The target is sigma cross-reacting protein 27A, a bacterial protein, possibly represented here by just one domain. The site covers a short strand, the helices on either side of it and some nearby loops. The binder is a 75-residue minibinder that lays its own strand alongside the target's and brings two helices against the surrounding surface.

Target sequence: MDDDLARLTREMHKANKPIGFMCIAPALLPKLLDQQVRLTIGNDPDLGEVIDTMGGEPVICPVDDIVVDGEHKVVTTPAYMLAQSIGEAASGIDKLVSRVLDLTE

Starting binder: NNNSNAANADAVIIFSAESVSPADYEELVRDIISLLEEMGRGRMSRREKRRSLLRLGYKILRAMMRRRRELAAAQ

Modelled complex:
């Protein structure tokens, strides 16, 4: 059963539109897109291994930063996964939104 | 003009369904679709798009933080 977010992800990617992902959602990308996508879920090596096994390319990333796959137009941030507060995640979300908009141009 | 406007949207922000409550999930999905439709109409400036996407991102984050607190309290 596909949820609405999985459908939107596939539709936007098929249309070559950039997609930003927050928190654990990037773990779904290798299966949703059936491609090796460069992405982050933070710094957990066990989760990184799971992503690698699913066909993704996991990249370690601090709470206030993003990882960009320019070829697939995917931007991810570990924000909530590593953050203890909204303030800690704010810079990562800001970077994610700015870069997603840059990729539309 | 309003048909398939979401398909013409520039970009989207996505989150995982299990990271928020079922009620928040339904509301956030509606917010995402509404923003996609608005962007697809082609009347938003880059500044307006940035502001709307940031607002959505923070709303998603707040919902995730709320869910985490709920789960921690249930333990």
């Amino acid at each position: 059963m596909d949820d609405d977010l999985a459908r939107l992800t596939r539709e936007m990617h098929k249309a070559n539109k950039p997609i930003g992902f927050m928190c654990i959602a990037p773990a779904l990308l290798p299966k949703l897109l059936d491609q090796q996508v460069r992405l982050t879920i933070g710094n957990d090596p066990d989760l990184g291994e799971v992503i690698d096994t699913m066909g993704g390319e996991p990249v370690i990333c601090p709470v206030d930063d993003i990882v960009v796959d320019g070829e697939h137009k995917v931007v991810t941030t570990p924000a909530y996964m590593l953050a203890q507060s909204i303030g800690e995640a704010a810079s990562g979300i800001d970077k994610l939104v700015s870069r997603v908009l840059d990729l539309t141009e | 003009n309003n048909n398939s406007n979401a398909a013409n949207a520039d970009a989207v922000i996505i989150f995982s369904a299990e990271s928020v409550s079922p009620a928040d999930y339904e509301e956030l999905v509606r917010d995402i679709i509404s923003l996609l439709e608005e962007m697809g109409r082609g009347r938003m400036s880059r500044r307006e798009k940035r502001r709307s996407l940031l607002r959505l991102g923070y709303k998603i984050l707040r919902a995730m933080m709320r869910r985490r607190r709920e789960l921690a309290a249930a333990q």

Every structure and outcome here comes from computational prediction, not from a lab experiment. Mutations are always in the binder, and each mutant is compared with the baseline, meaning the best design up to that point.

M64L changes a methionine in the binder's second helix that rests on target Cys23 and Tyr80. The mutant is predicted to match the baseline, which stays. Leucine keeps Tyr80 and trades Cys23 for target Met22, so either hydrophobic side chain seems to serve.

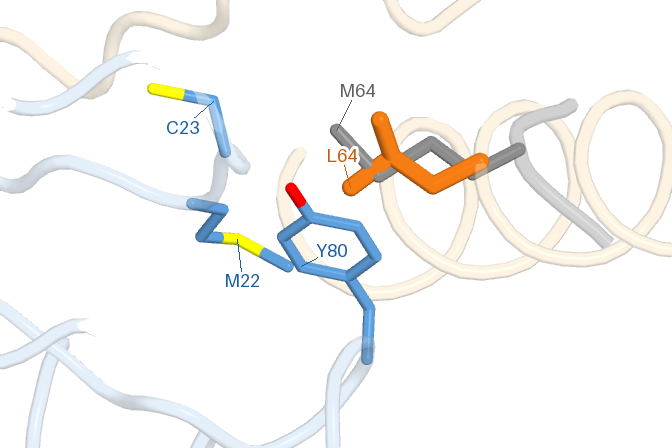
M64L beside target Met22, Cys23 and Tyr80, with the old side chain gray, the new one orange and target residues blue. The close-ups each come from a single predicted structure, whose polar contacts are dashed; the text follows the consensus of the predictions, so the two can differ.

F15H+V29I+R62D alters a loop phenylalanine touching target Leu5, a first-helix valine on Asp4 and Leu5, and a second-helix arginine on Ile86. Predicted engagement holds about steady, so nothing is kept. His15 only grazes target Met22 and Ala25, Ile29 shifts to Asp2, and Asp62 hardly reaches Ile86. These contacts may be dispensable, or gains elsewhere may offset their loss.

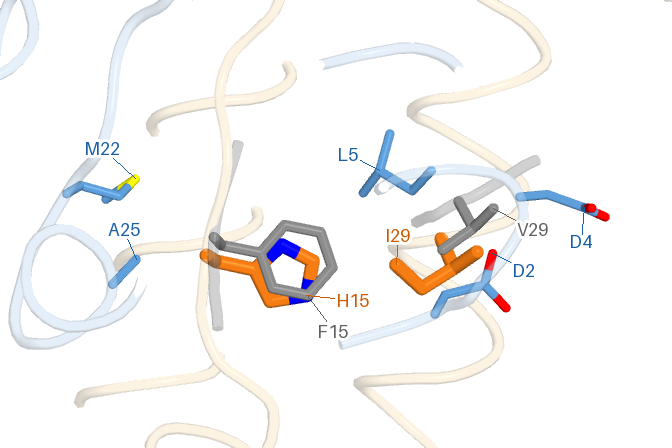
V29I and F15H with target Asp2, Asp4, Leu5, Met22 and Ala25.

R68H replaces a second-helix arginine that lies against target Tyr80 and hydrogen-bonds to the backbone of Ala83. Modelled affinity is similar, and the baseline stands. Histidine keeps the Tyr80 contact without the hydrogen bond, suggesting that bond contributes little.

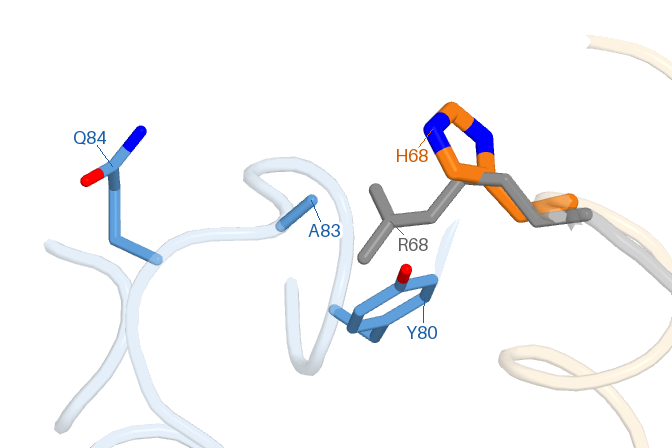
R68H with target Tyr80, Ala83 and Gln84.

I13V+R46Y changes a strand isoleucine on target Met22 and Leu96, and a second-helix arginine that touches Leu101, hydrogen-bonds to its backbone and forms a salt bridge with Asp102. The prediction is worse, so the pair is dropped. Val13 keeps both partners, while Tyr46 retains only the packing on target Leu101. The lost polar contacts are the likelier cause, though the mutations aren't separated.

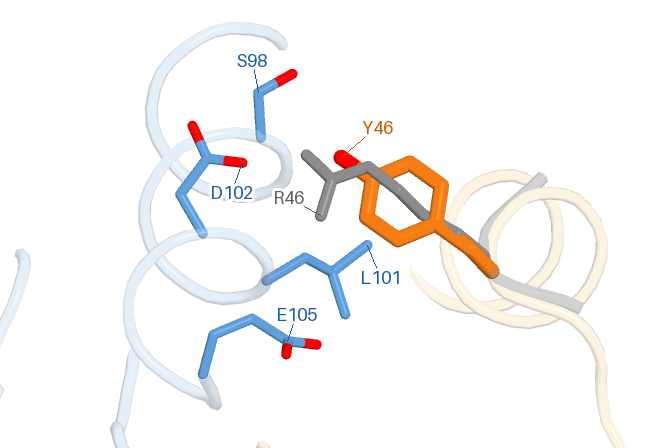
R46Y with target Ser98, Leu101, Asp102 and Glu105.

A11W+S16V+R46S changes that arginine again, plus two loop residues: an alanine that skims target Met12, Pro18, Val100 and Thr104, and a serine on Ile24 and Ala25. This mutant is predicted to fall far short of the baseline and is discarded. No reliable bound arrangement emerges, so there are no contacts to read. Crowding by tryptophan and loss of the arginine are both plausible causes.

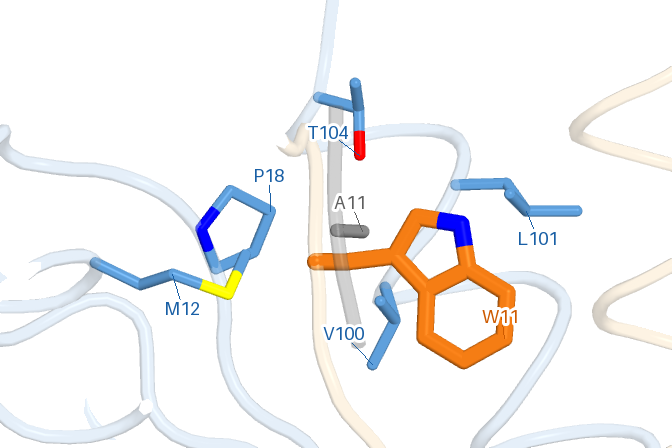
A11W with target Met12, Pro18, Val100, Leu101 and Thr104.

D10I+I14E+L54F covers a loop aspartate on target Thr104, a strand isoleucine on Leu5 and Phe21, and a second-helix leucine on Ile93, Asp94 and Val97. Predicted engagement fades sharply, and the baseline stays. Ile10 makes only glancing contacts, and Phe54 loses target Val97. Glu14 gains a hydrogen bond to target Thr9 but loses its backbone pairing with Gly20. It also puts a charge among hydrophobic side chains, which is probably costly, though all three mutations could contribute.

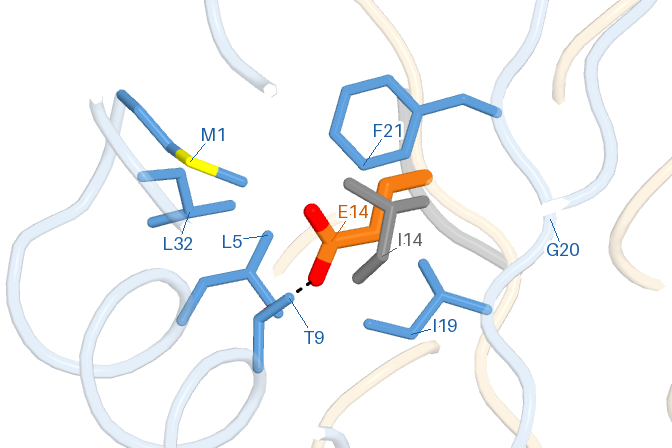
I14E with target Met1, Leu5, Thr9, Ile19, Gly20 and Phe21.

R50I+R68Y removes two second-helix arginines. Binder Arg50 forms a salt bridge with target Asp94, hydrogen-bonds to Ser98 and touches Leu101, while binder Arg68 sits on Tyr80. Modelled affinity is much lower, and neither mutation is kept. Ile50 holds only target Leu101, and Tyr68 finds no stable partner. Since position 68 tolerated histidine, I suspect the polar contacts lost at 50, but tyrosine isn't cleared.

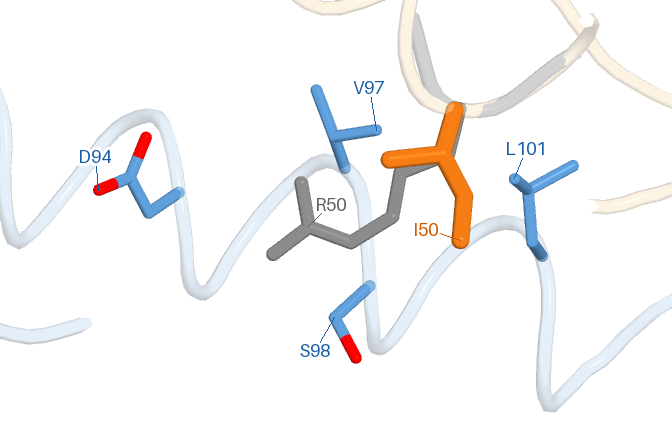
R50I with target Asp94, Val97, Ser98 and Leu101.

M65W swaps a second-helix methionine lying on target Tyr80 and Ser85. The predicted result is better, and this becomes the baseline. Tryptophan could cover more of that target loop, but in this model it only brushes Tyr80, so the contacts don't explain the gain.

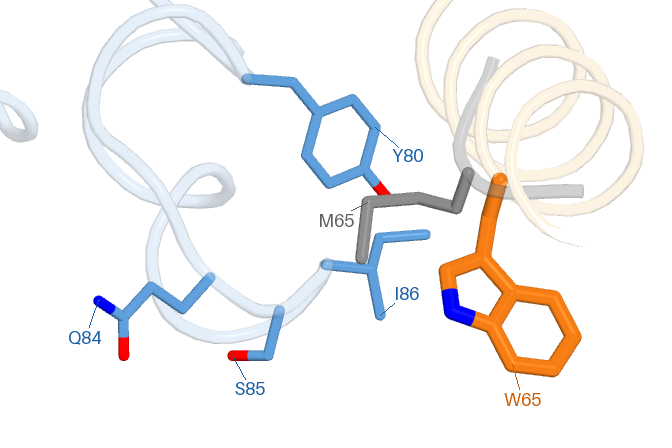
M65W with target Tyr80, Gln84, Ser85 and Ile86.

A6P+N8D+V12T changes a loop alanine with no stable contact, a loop asparagine grazing target Lys17, and a strand valine that touches Met12 and Ile19 and pairs with the backbone of Pro18 and Gly20. The mutant is predicted to outbind the baseline, so all three carry forward. Pro6 settles on target Leu8, Asp8 makes a backbone hydrogen bond to Lys17, and Thr12, branched like valine, preserves the strand contacts. Proline may stiffen the loop, but the credit belongs to the set.

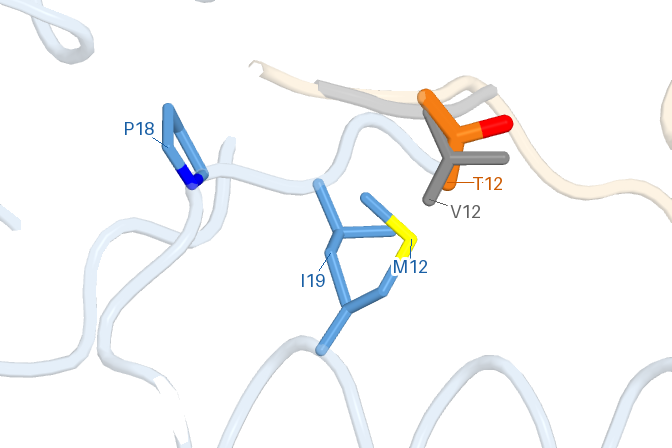
V12T with target Met12, Pro18 and Ile19.

A11L enlarges the alanine just before the binder's strand, which now rests on target Pro18. Predicted engagement drops steeply, and alanine stays. Leucine actually reaches more of the target, adding Val100, Leu101 and Thr104, but binder Leu36 loses target Leu8. My reading is that bulk here pushes the binder out of its seat, which would also fit the tryptophan mutant.

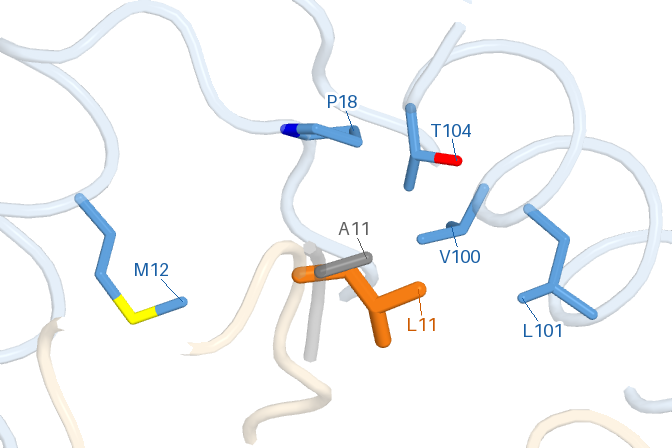
A11L with target Met12, Pro18, Val100, Leu101 and Thr104.

I60Q replaces a second-helix isoleucine lying against target Met22. Modelled affinity is lower, so it isn't kept. Glutamine still touches Met22, but a polar amide is probably a poorer partner for methionine, and glutamine costs more to pull out of water.

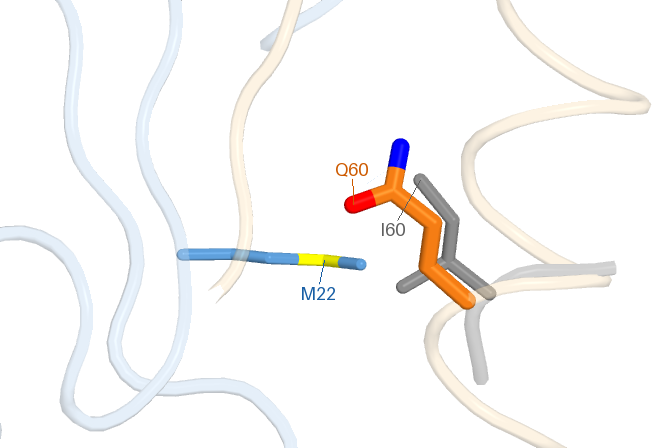
I60Q with target Met22.

A7E changes a loop alanine that makes a backbone hydrogen bond to target Lys17. The prediction shows no real difference, and the baseline stands. Glutamate keeps that bond and adds a salt bridge with target Arg7, but also sits close to target Glu11. Attraction and repulsion may cancel.

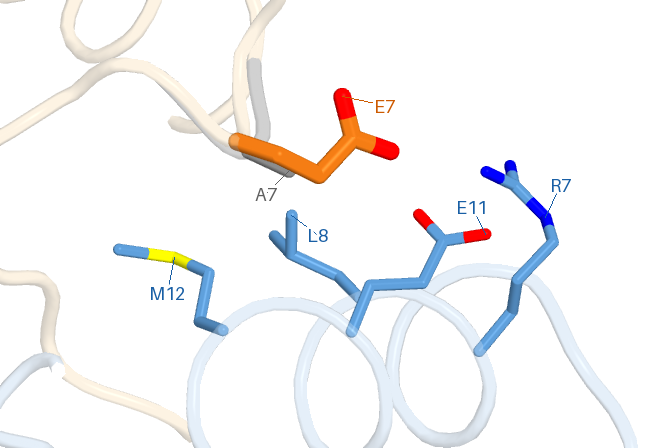
A7E with target Arg7, Leu8, Glu11 and Met12.

I14M+R62I changes the strand isoleucine, now on target Ile19 and Phe21 and paired with the backbone of Gly20 and Met22, and an arginine that scarcely reaches Ile86. This mutant is predicted to beat the baseline, and both mutations carry forward. Met14 gives up the Met22 backbone bond but spans target Leu5, Leu8, Ile19 and Phe21, while Ile62 stays marginal. A flexible hydrophobic chain filling that patch is the likelier explanation, although it isn't tested alone.

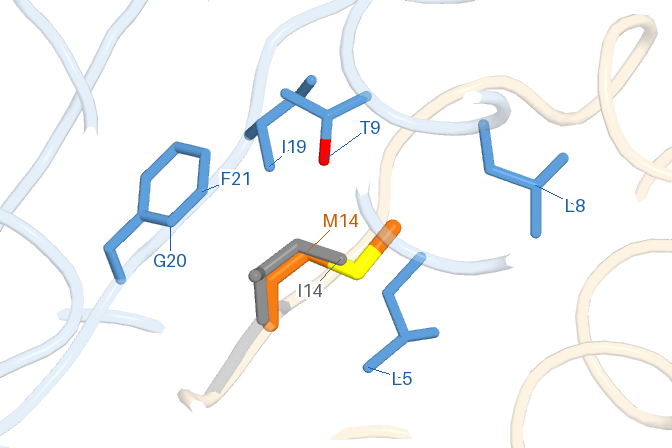
I14M with target Leu5, Leu8, Thr9, Ile19, Gly20 and Phe21.

A11Y+K49Y+R68W puts aromatics in place of the alanine on target Pro18, a second-helix lysine on Leu101 and the arginine on Tyr80. Predicted engagement collapses, and the set is dropped. The model can't place the binder with confidence. Tyrosine at 11 could be enough, given what leucine did alone, but the other two may add to the damage.

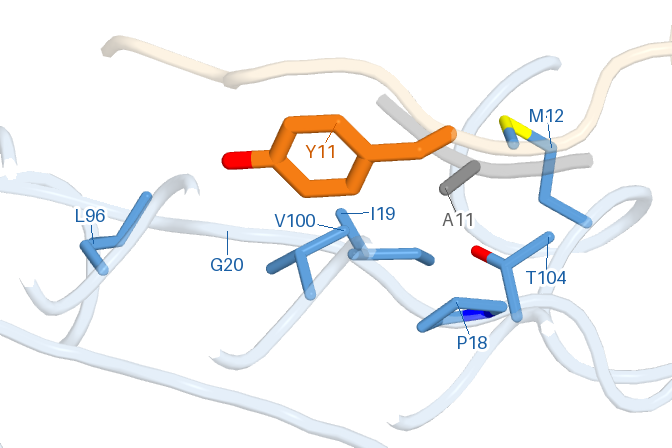
A11Y with target Met12, Pro18, Ile19, Gly20, Val100 and Thr104.

F15E+R46E changes the phenylalanine on target Leu5 and the arginine at Leu101, which now forms salt bridges with both Asp102 and Glu105. Modelled affinity is far lower, so the baseline stays. Glu15 moves onto target Met22, while Glu46 loses all the arginine's contacts and faces the like charge of Glu105. Position 15 accepted histidine in an earlier combination, so the charge reversal at 46 is my main suspect.

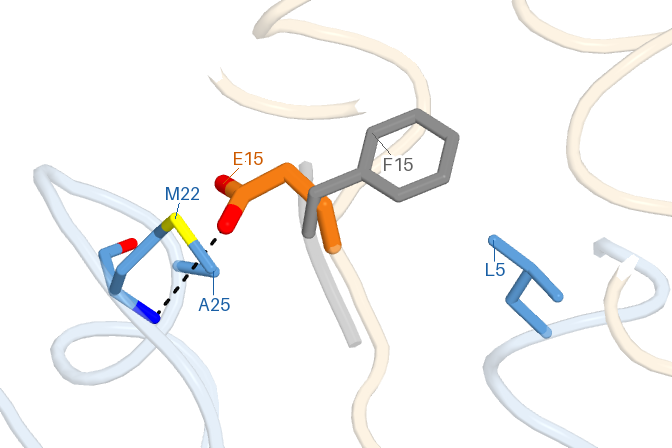
F15E with target Leu5, Met22 and Ala25.

L53G strips the side chain from a second-helix leucine sitting on target Val97 and Leu101. The predicted result is much worse, and leucine stays. Glycine hardly reaches Val97, probably leaving a hole in the hydrophobic interface, and it also tends to destabilize helices.

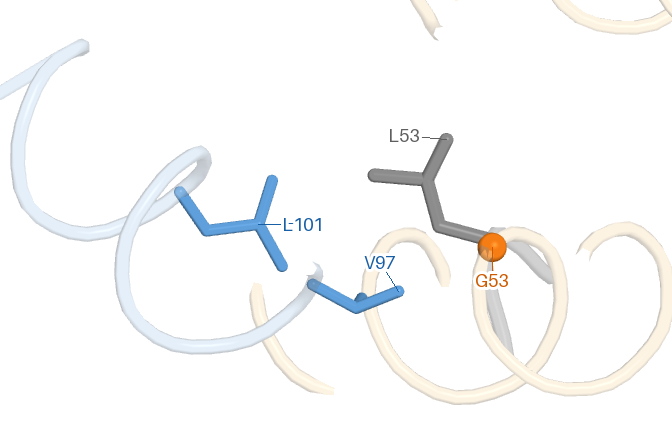
L53G with target Val97 and Leu101.

A9L+Y25E changes a loop alanine with a backbone hydrogen bond to target Lys17, and a first-helix tyrosine that touches Leu5 and hydrogen-bonds to Asp3. The mutant is predicted to underperform the baseline and isn't kept. Leu9 picks up target Met12, but binder positions 7, 8 and 9 all lose their bonds to Lys17. Glu25 gives up both tyrosine contacts and lands near the negative target Asp2. Either change could account for the drop.

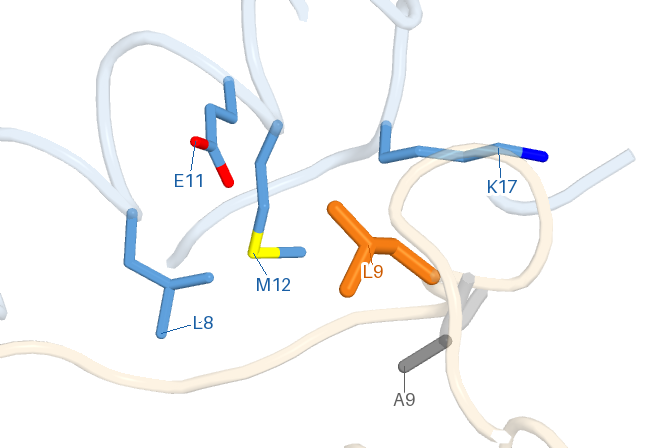
A9L with target Leu8, Glu11, Met12 and Lys17.

The best design overall is therefore A6P+N8D+V12T+I14M+R62I+M65W, predicted to bind far better than the start, with a confidently modelled interface. In this model binder Trp65 does spread across target Tyr80, Gln84, Ser85 and Ile86.

Final binder: NNNSNPADADATIMFSAESVSPADYEELVRDIISLLEEMGRGRMSRREKRRSLLRLGYKILIAMWRRRRELAAAQ

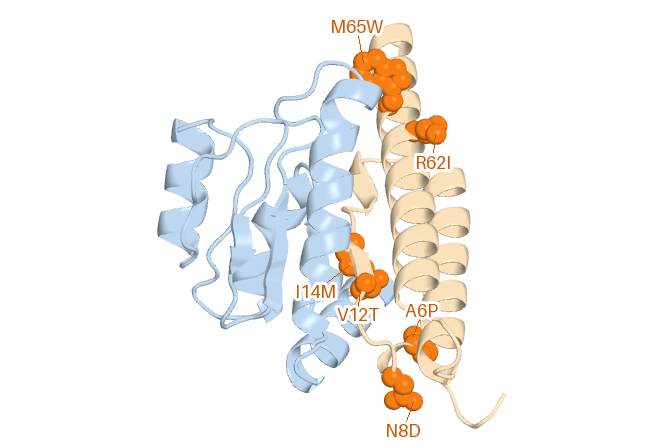
The whole final complex, with the target pale blue, the binder pale orange and side chains that differ from the start as orange spheres.

For this target, the predictions favor a binder strand paired with the backbone of Pro18 and Gly20, led in by a loop that hydrogen-bonds to Lys17. Binder position 11 should stay small, and 14 suits a flexible hydrophobic residue against target Leu5, Leu8, Ile19 and Phe21. Along the binder's second helix, they favor leucine at 53 on target Val97 and Leu101, a hydrophobic side chain at 60 on Met22, and tryptophan at 65 by Tyr80. Arginines at binder positions 46 and 50 appear to suit the acidic, polar edge from target Asp94 to Glu105, though that evidence comes only from combined mutants. What the predictions disfavor is bulk at 11, glycine at 53, glutamine at 60 and, less certainly, glutamate in the hydrophobic patch at 14 or facing the target's acidic residues at 25 and 46.